Mutations in a nanobody against an archaeal PUA domain

The target is a PUA domain-containing protein from a Nitrososphaeria archaeon.

Target sequence: MAKTELLDIVRMVADYQFGNNVGPRMFPEDTVIEVSKKTGRPRYILLYGRLLATLRSSDGMLALTIDGGERLAEIIEWPRFRVVVHDACLDKVLKMKIVRVDWIKEVDRLLHPNEEVLVCTSDKRLIGVGKTQVSGQTILSSKRGTAVKVRDLKEEY

Starting nanobody, numbered sequentially along the chain: QVQLVESGGGLVQAGGSLRLSCAASGFTISDYNNHWYRQAPGKEREWVAAIVLIGGSIHYADSVKGRFTISRDNAKNTVYLQMNSLKPEDTAVYYCNVDKRTMGRSGPEYWGQGTQVTVSS

Modelled complex:
Amino acid sequence: MAKTELLDIVRMVADYQFGNNVGPRMFPEDTVIEVSKKTGRPRYILLYGRLLATLRSSDGMLALTIDGGERLAEIIEWPRFRVVVHDACLDKVLKMKIVRVDWIKEVDRLLHPNEEVLVCTSDKRLIGVGKTQVSGQTILSSKRGTAVKVRDLKEEY
Amino acid sequence: QVQLVESGGGLVQAGGSLRLSCAASGFTISDYNNHWYRQAPGKEREWVAAIVLIGGSIHYADSVKGRFTISRDNAKNTVYLQMNSLKPEDTAVYYCNVDKRTMGRSGPEYWGQGTQVTVSS
Repeated sequence: MAKTELLDIVRMVADYQFGNNVGPRMFPEDTVIEVSKKTGRPRYILLYGRLLATLRSSDGMLALTIDGGERLAEIIEWPRFRVVVHDACLDKVLKMKIVRVDWIKEVDRLLHPNEEVLVCTSDKRLIGVGKTQVSGQTILSSKRGTAVKVRDLKEEY
Repeated sequence: QVQLVESGGGLVQAGGSLRLSCAASGFTISDYNNHWYRQAPGKEREWVAAIVLIGGSIHYADSVKGRFTISRDNAKNTVYLQMNSLKPEDTAVYYCNVDKRTMGRSGPEYWGQGTQVTVSS
């Protein structure tokens, strides 16, 4: 598969997953895409030697690294794809690598279960990336339960 | 205490070769992504090459592909940049950089002090 075709594919996935015109902004021309040698499909998406995302074989969607999450945050409008944790709960998030419903101050109401999500502080700083367990609407209406399984966290915030 | 020390820079004629070393102390260099960057006078710092933790893959900037080779010696805790077919445009201060921004928690990022490479025509 040609280099330009690989770039177009991952850009289209980002457009589908995160919104119109996210793909070209997230993955510029300098983006490097490594393919699985077994399947020939895109696997790792890098920019300037840093991994931004992986393409999941299970559903064909992007799983973000912290670097990828930071790029996405500069592109998409607040509060799309975000959960905001109460400051008093940040240490719990770090320790447990989850975000409980009752720890959330603000959330994107349009989130679906099993979506990539950015975990933020009250002053809008990114601290982690992960995957929703329930919808944004369920987060707003529920008093307990796990809302996000955190995949990666910043060392400091 | 954590330290990265670059060495191997110097003055070389166009078409020549140099090998840069980046020796790590206080941590295991193979637990991190390993990068080389460079900064020419009056220009922004630019990325040159990387060994990426996930997948173990090696990547180069287009301007150095086929001429530069990044490698690592885990026993010596050292990353190298072999620079061949040098051009005056390669003149810069070269920096090594490590980070641990994959797989679970984000880790620290460290920079070396830099080593000067000057390519005369």

Every structure and outcome here is a computed prediction, not an experimental measurement.

Round 1. Problem: The binder's Met103 lies in CDR3, and the starting design has no reliable pose from which to read its contacts. Is Met103Val predicted to be affinity-enhancing, affinity-reducing or affinity-neutral? Solution: Affinity-enhancing, in the model, and this design becomes the baseline. The binder now settles into a pose, with Val103 resting against the target's Thr54, Ala63 and Arg151. A compact, branched side chain probably fits there better than long, flexible methionine.

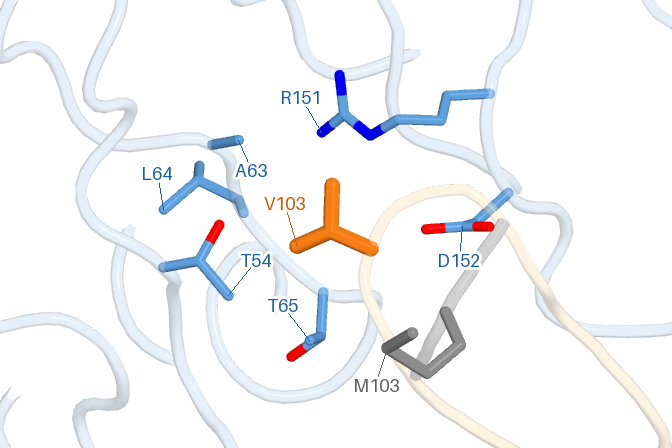
Met103Val beside the target's Thr54, Ala63 and Arg151, with the old binder laid onto the new pose, the old side chain gray, the new one orange and target residues blue. Each close-up shows one of several predicted models, with close polar atoms joined by dashes; a bond that most other predictions lack is treated as absent in the text.

Round 2. Problem: Val103Tyr puts a phenol ring where the binder's valine meets the target's Thr54, Ala63 and Arg151. Is the variant predicted to bind less well than the baseline? Solution: Yes, far less well, so valine stays. The model no longer places the binder with confidence. Tyrosine is probably too large for the space, and its hydroxyl may lack a partner.

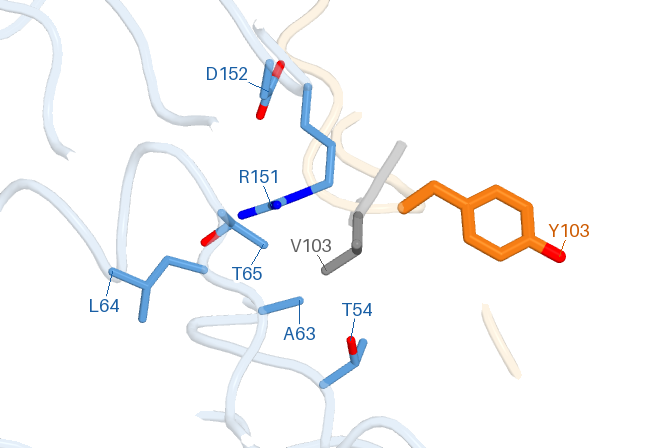
Val103Tyr with the target's Thr54, Ala63 and Arg151.

Round 3. Problem: Asn97, in the binder's CDR3, hydrogen-bonds to the target's Arg50. Would Asn97Ile be an upgrade for predicted binding? Solution: No, more of a wash in the model, and the baseline keeps asparagine. Ile97 makes no lasting contact with the target, and the binder's Val103 loses touch with the target's Ala63. The hydrogen bond seems dispensable, perhaps because other binder residues also hold Arg50.

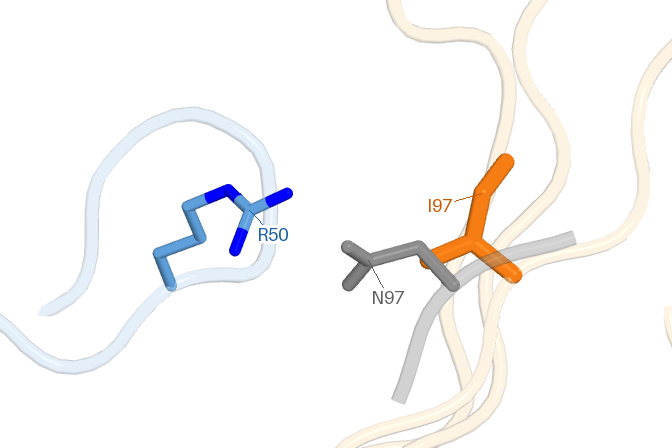
Asn97Ile with the target's Arg50.

Round 4. Problem: Val103Ser places a small polar residue where the binder's valine lies against the target's Thr54, Ala63 and Arg151. Would you expect a stronger or weaker binder? Solution: Much weaker, by prediction, and the mutation is dropped. No dependable pose emerges. Serine offers little nonpolar surface, and burying its hydroxyl may cost more than it returns.

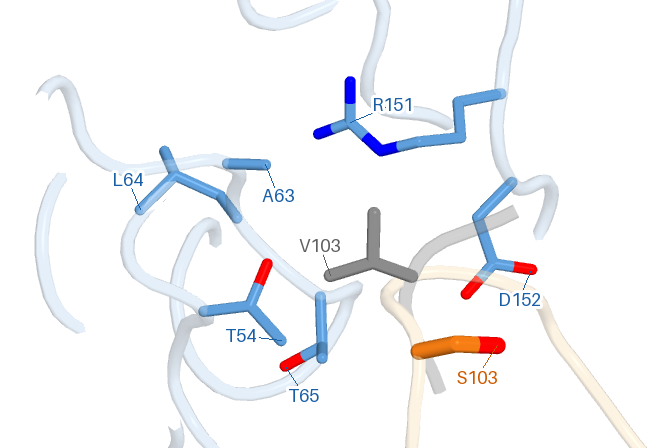
Val103Ser with the target's Thr54, Ala63 and Arg151.

Round 5. Problem: Thr102, in the binder's CDR3, only grazes the target's Leu51, Thr65 and Asp152. Should Thr102Arg be expected to bind worse than the baseline? Solution: Yes, far worse in the prediction, so threonine remains. The binder's placement becomes uncertain. Arginine could in principle pair with Asp152, but a long, charged side chain may not fit this close to the target's surface.

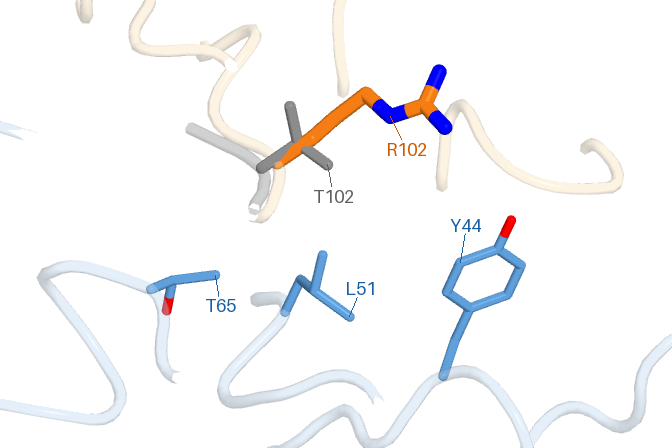
Thr102Arg with the target's Tyr44, Leu51 and Thr65.

Round 6. Problem: The binder's Gly104, also in CDR3, hydrogen-bonds through its backbone to the target's Asp152. How would you categorise the predicted effect of Gly104Arg on affinity? Solution: Affinity-reducing, as modelled, and the baseline stands. The variant has no trustworthy pose. Despite the acidic neighbor, a side chain here may crowd the target or disturb the loop shape that presents the backbone.

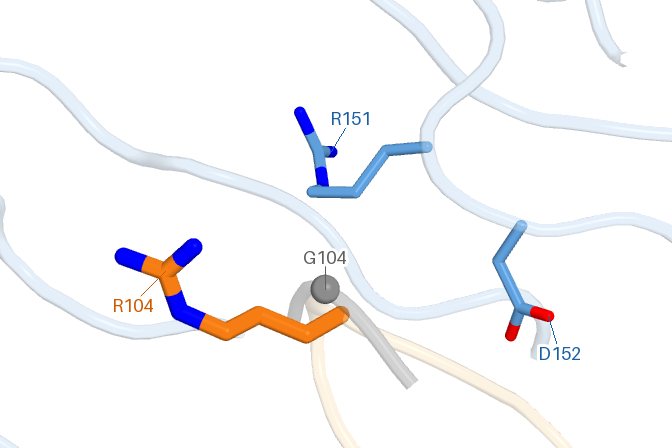
Gly104Arg with the target's Arg151 and Asp152.

Round 7. Problem: Gly104Thr adds a short, uncharged side chain to the same binder glycine, whose backbone bonds to the target's Asp152. Is this variant predicted to bind less well than the baseline? Solution: Yes, less well, and glycine is retained. Again the model cannot settle on a pose. Since two quite different side chains lose ground, the loop probably needs glycine's small size or its freedom to bend.

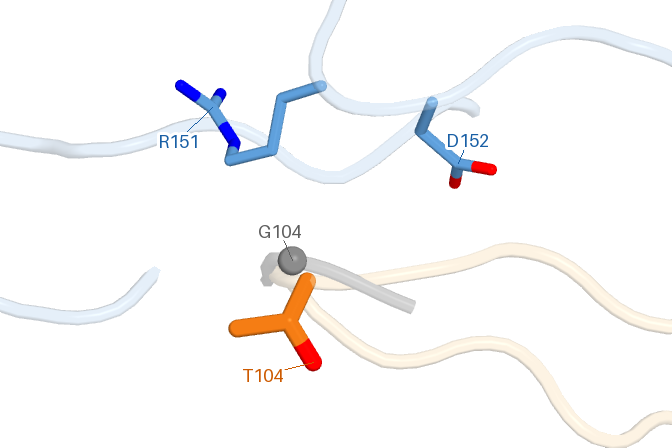
Gly104Thr with the target's Arg151 and Asp152.

Round 8. Problem: Suppose Val103Gly removes the binder side chain that sits against the target's Thr54, Ala63 and Arg151. Would that be an upgrade for predicted binding? Solution: No, the model calls it a downgrade, and it is set aside. The pose is no longer well defined. Glycine presumably leaves valine's space empty and makes the loop floppier.

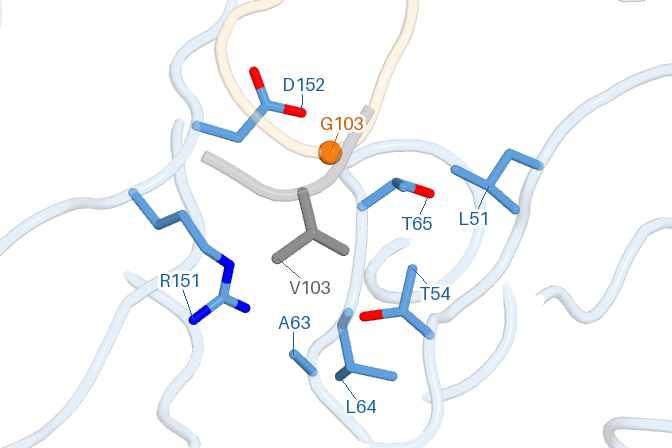
Val103Gly with the target's Thr54, Ala63 and Arg151.

Round 9. Problem: Val103Phe offers the target's Thr54, Ala63 and Arg151 a nonpolar ring in place of the binder's valine. Is the result expected to be a stronger or weaker binder? Solution: Weaker, according to the prediction, so valine stays. No convincing pose is found. Taken with methionine and tyrosine, this suggests that hydrophobic surface helps here only if the side chain is compact.

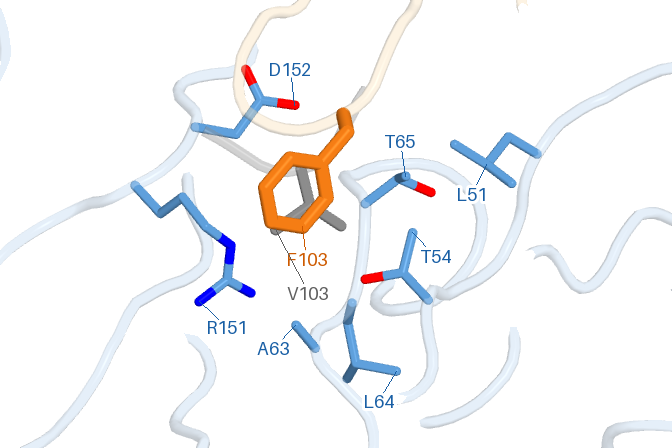
Val103Phe with the target's Thr54, Ala63 and Arg151.

Round 10. Problem: The binder's Ile54, in CDR2, leans on the target's Tyr44. In deciding which designs to keep, should we expect Ile54Val to bind worse than the baseline? Solution: No, it is predicted to bind far better, and it becomes the baseline, carrying Met103Val with it. The binder's Val54 keeps the contact with Tyr44 and also meets the target's Leu51. Losing one carbon may let CDR2 sit closer to this hydrophobic patch, though the contacts alone hardly explain so large a gain.

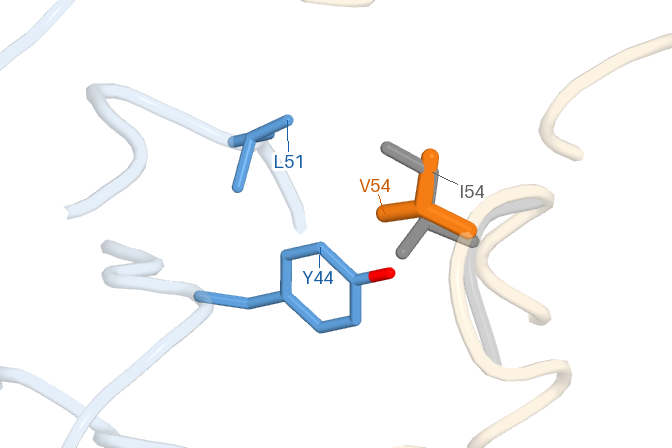
Ile54Val with the target's Tyr44 and Leu51.

Round 11. Problem: Asn97Glu puts an acid where the binder's asparagine hydrogen-bonds to the target's Arg50. Is it predicted to enhance affinity, reduce it or leave it unchanged? Solution: It sharply reduces predicted affinity and is not kept. Glu97 does form a salt bridge with Arg50, and the binder's His35 gains contact with the target's Gly49, but the binder's Glu109 loses its own bridge to Arg50. With the binder's Asp99 also nearby, the added acid may crowd like charges around one arginine, a cost that uncharged isoleucine would not carry.

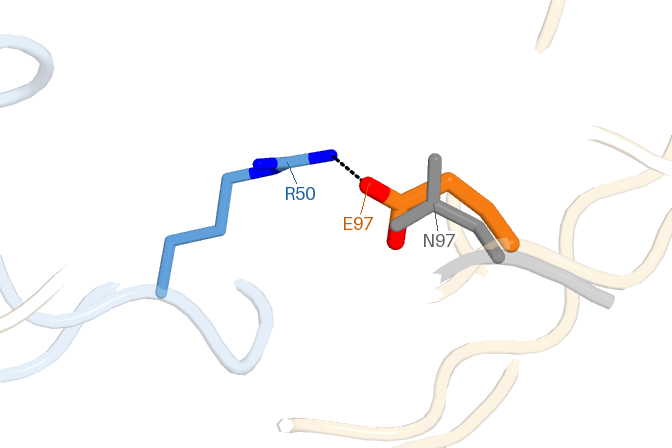
Asn97Glu with the target's Arg50.

Round 12. Problem: Thr102Asn changes the binder residue that brushes the target's Leu51, Thr65 and Asp152. Does the model have this variant binding less well than the baseline? Solution: Yes, less well, so threonine is kept. Asn102 brushes the same residues, but its neighbors suffer: the binder's Val103 comes away from the target's Ala63 and Arg151, and the backbone of the binder's Arg105 loses its hydrogen bond to Asp152. Together with the arginine result, this suggests that threonine's compact, branched shape helps position the loop.

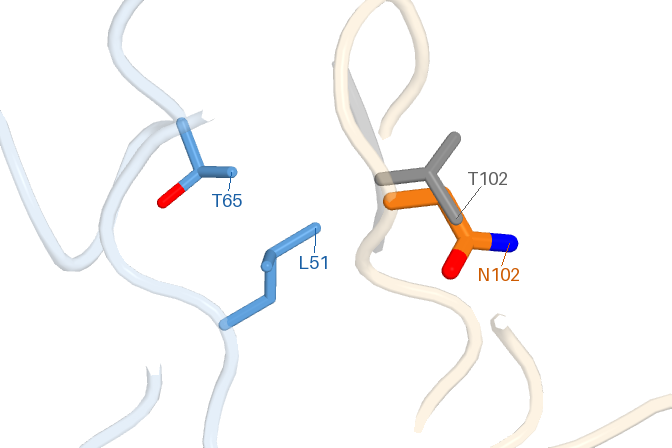
Thr102Asn with the target's Leu51 and Thr65.

Round 13. Problem: Val103Thr swaps a methyl for a hydroxyl on the binder side chain that contacts the target's Thr54, Ala63 and Arg151. Would that be an upgrade for predicted binding? Solution: No, a large downgrade in the model, and the baseline is unchanged. The binder loses its well-defined pose. Because threonine nearly matches valine in shape, the site appears to need nonpolar character as well as the right size.

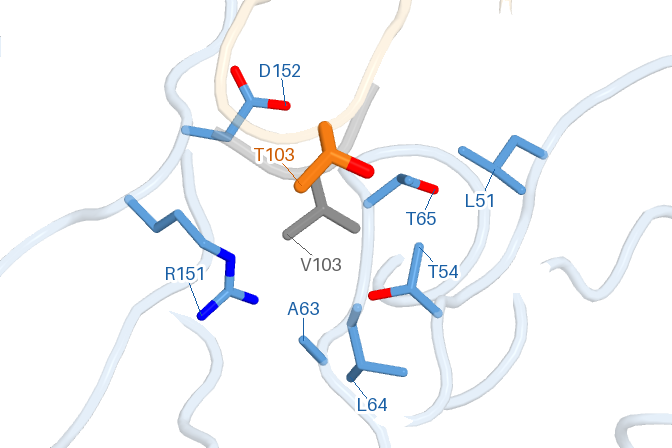
Val103Thr with the target's Thr54, Ala63 and Arg151.

Round 14. Problem: Ser57, in the binder's CDR2, hydrogen-bonds to the target's Glu34. Would Ser57Asp give a stronger or weaker binder in the prediction? Solution: A far weaker one is predicted, and serine stays. Asp57 lies against Glu34, bringing two negative charges together. Trading a hydrogen-bond donor for that repulsion is the likely cause.

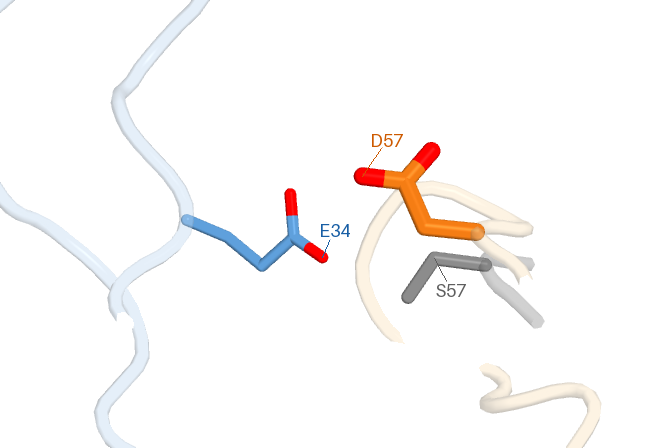
Ser57Asp with the target's Glu34.

Round 15. Problem: Asp99, in the binder's CDR3, forms a salt bridge with the target's Arg50. Should Asp99Ser be expected to bind worse than the baseline? Solution: No, predicted binding is about the same, and the baseline keeps aspartate. Ser99 makes only glancing contact with Arg50, while the binder's His35 now presses against that arginine. The new contact may offset the loss, or the salt bridge may contribute little to begin with.

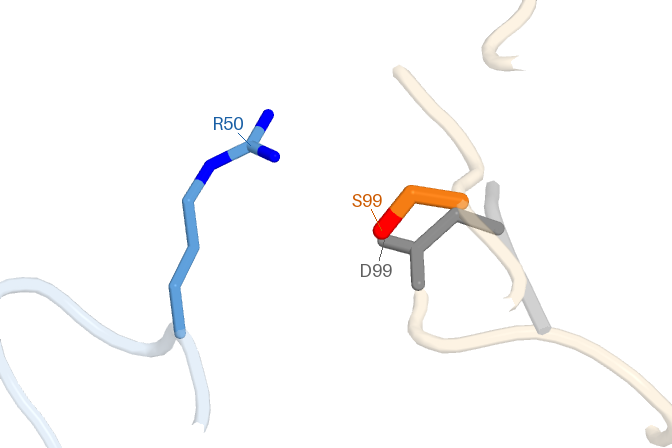
Asp99Ser with the target's Arg50.

Round 16. Problem: Gly55, in the binder's CDR2, scarcely reaches the target's Tyr44. How would you categorise the predicted effect of Gly55Gln on affinity? Solution: Affinity-enhancing, as computed, and the mutation is carried forward. Gln55 hydrogen-bonds to the target's Glu34 and to the backbone of its Val35 and Lys37, and rests against its Ser36, Lys37 and Tyr44. The glutamine's own backbone also bonds to Lys37. A neutral amide that both donates and accepts hydrogen bonds probably suits this polar stretch, which glycine leaves unused.

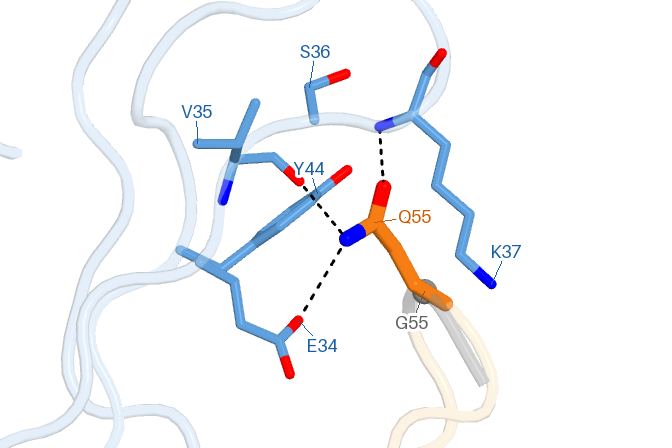
Gly55Gln with the target's Glu34, Val35, Ser36, Lys37 and Tyr44.

The best design overall combines Ile54Val, Gly55Gln and Met103Val. It has a confidently modelled interface and is predicted to bind far better than the starting nanobody.

Final sequence: QVQLVESGGGLVQAGGSLRLSCAASGFTISDYNNHWYRQAPGKEREWVAAIVLVQGSIHYADSVKGRFTISRDNAKNTVYLQMNSLKPEDTAVYYCNVDKRTVGRSGPEYWGQGTQVTVSS

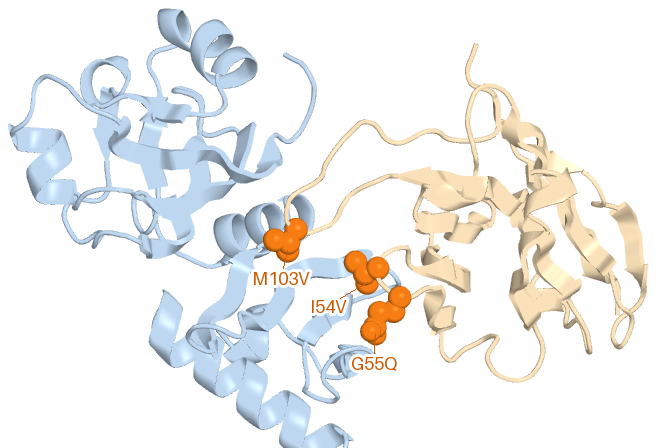
The whole final complex, with the target pale blue, the binder pale orange and the side chains changed by Ile54Val, Gly55Gln and Met103Val as orange spheres.

In CDR3, the predictions favor a compact, nonpolar valine at binder position 103, against the target's Thr54, Ala63 and Arg151. Larger, smaller and polar alternatives all fare worse. They also favor keeping the binder's Thr102 and Gly104, which probably shape the loop so that the backbone at positions 104 and 105 can bond to the target's Asp152.

In CDR2, they favor valine over isoleucine at binder position 54, on the target's Tyr44, although its contact with the target's Leu51 does not persist in the final model. Near the target's Glu34 they favor neutral hydrogen-bonding side chains, with glutamine at binder position 55 and serine at 57.

The target's Arg50 is surrounded by the binder's His35, Tyr37, Asn97, Asp99 and Glu109. Giving up either the Asn97 hydrogen bond or the Asp99 salt bridge changes predicted binding little, so there is some latitude here. What the predictions disfavor is an extra acid at binder position 97, a negative charge facing the target's Glu34, and added bulk at binder positions 102 to 104.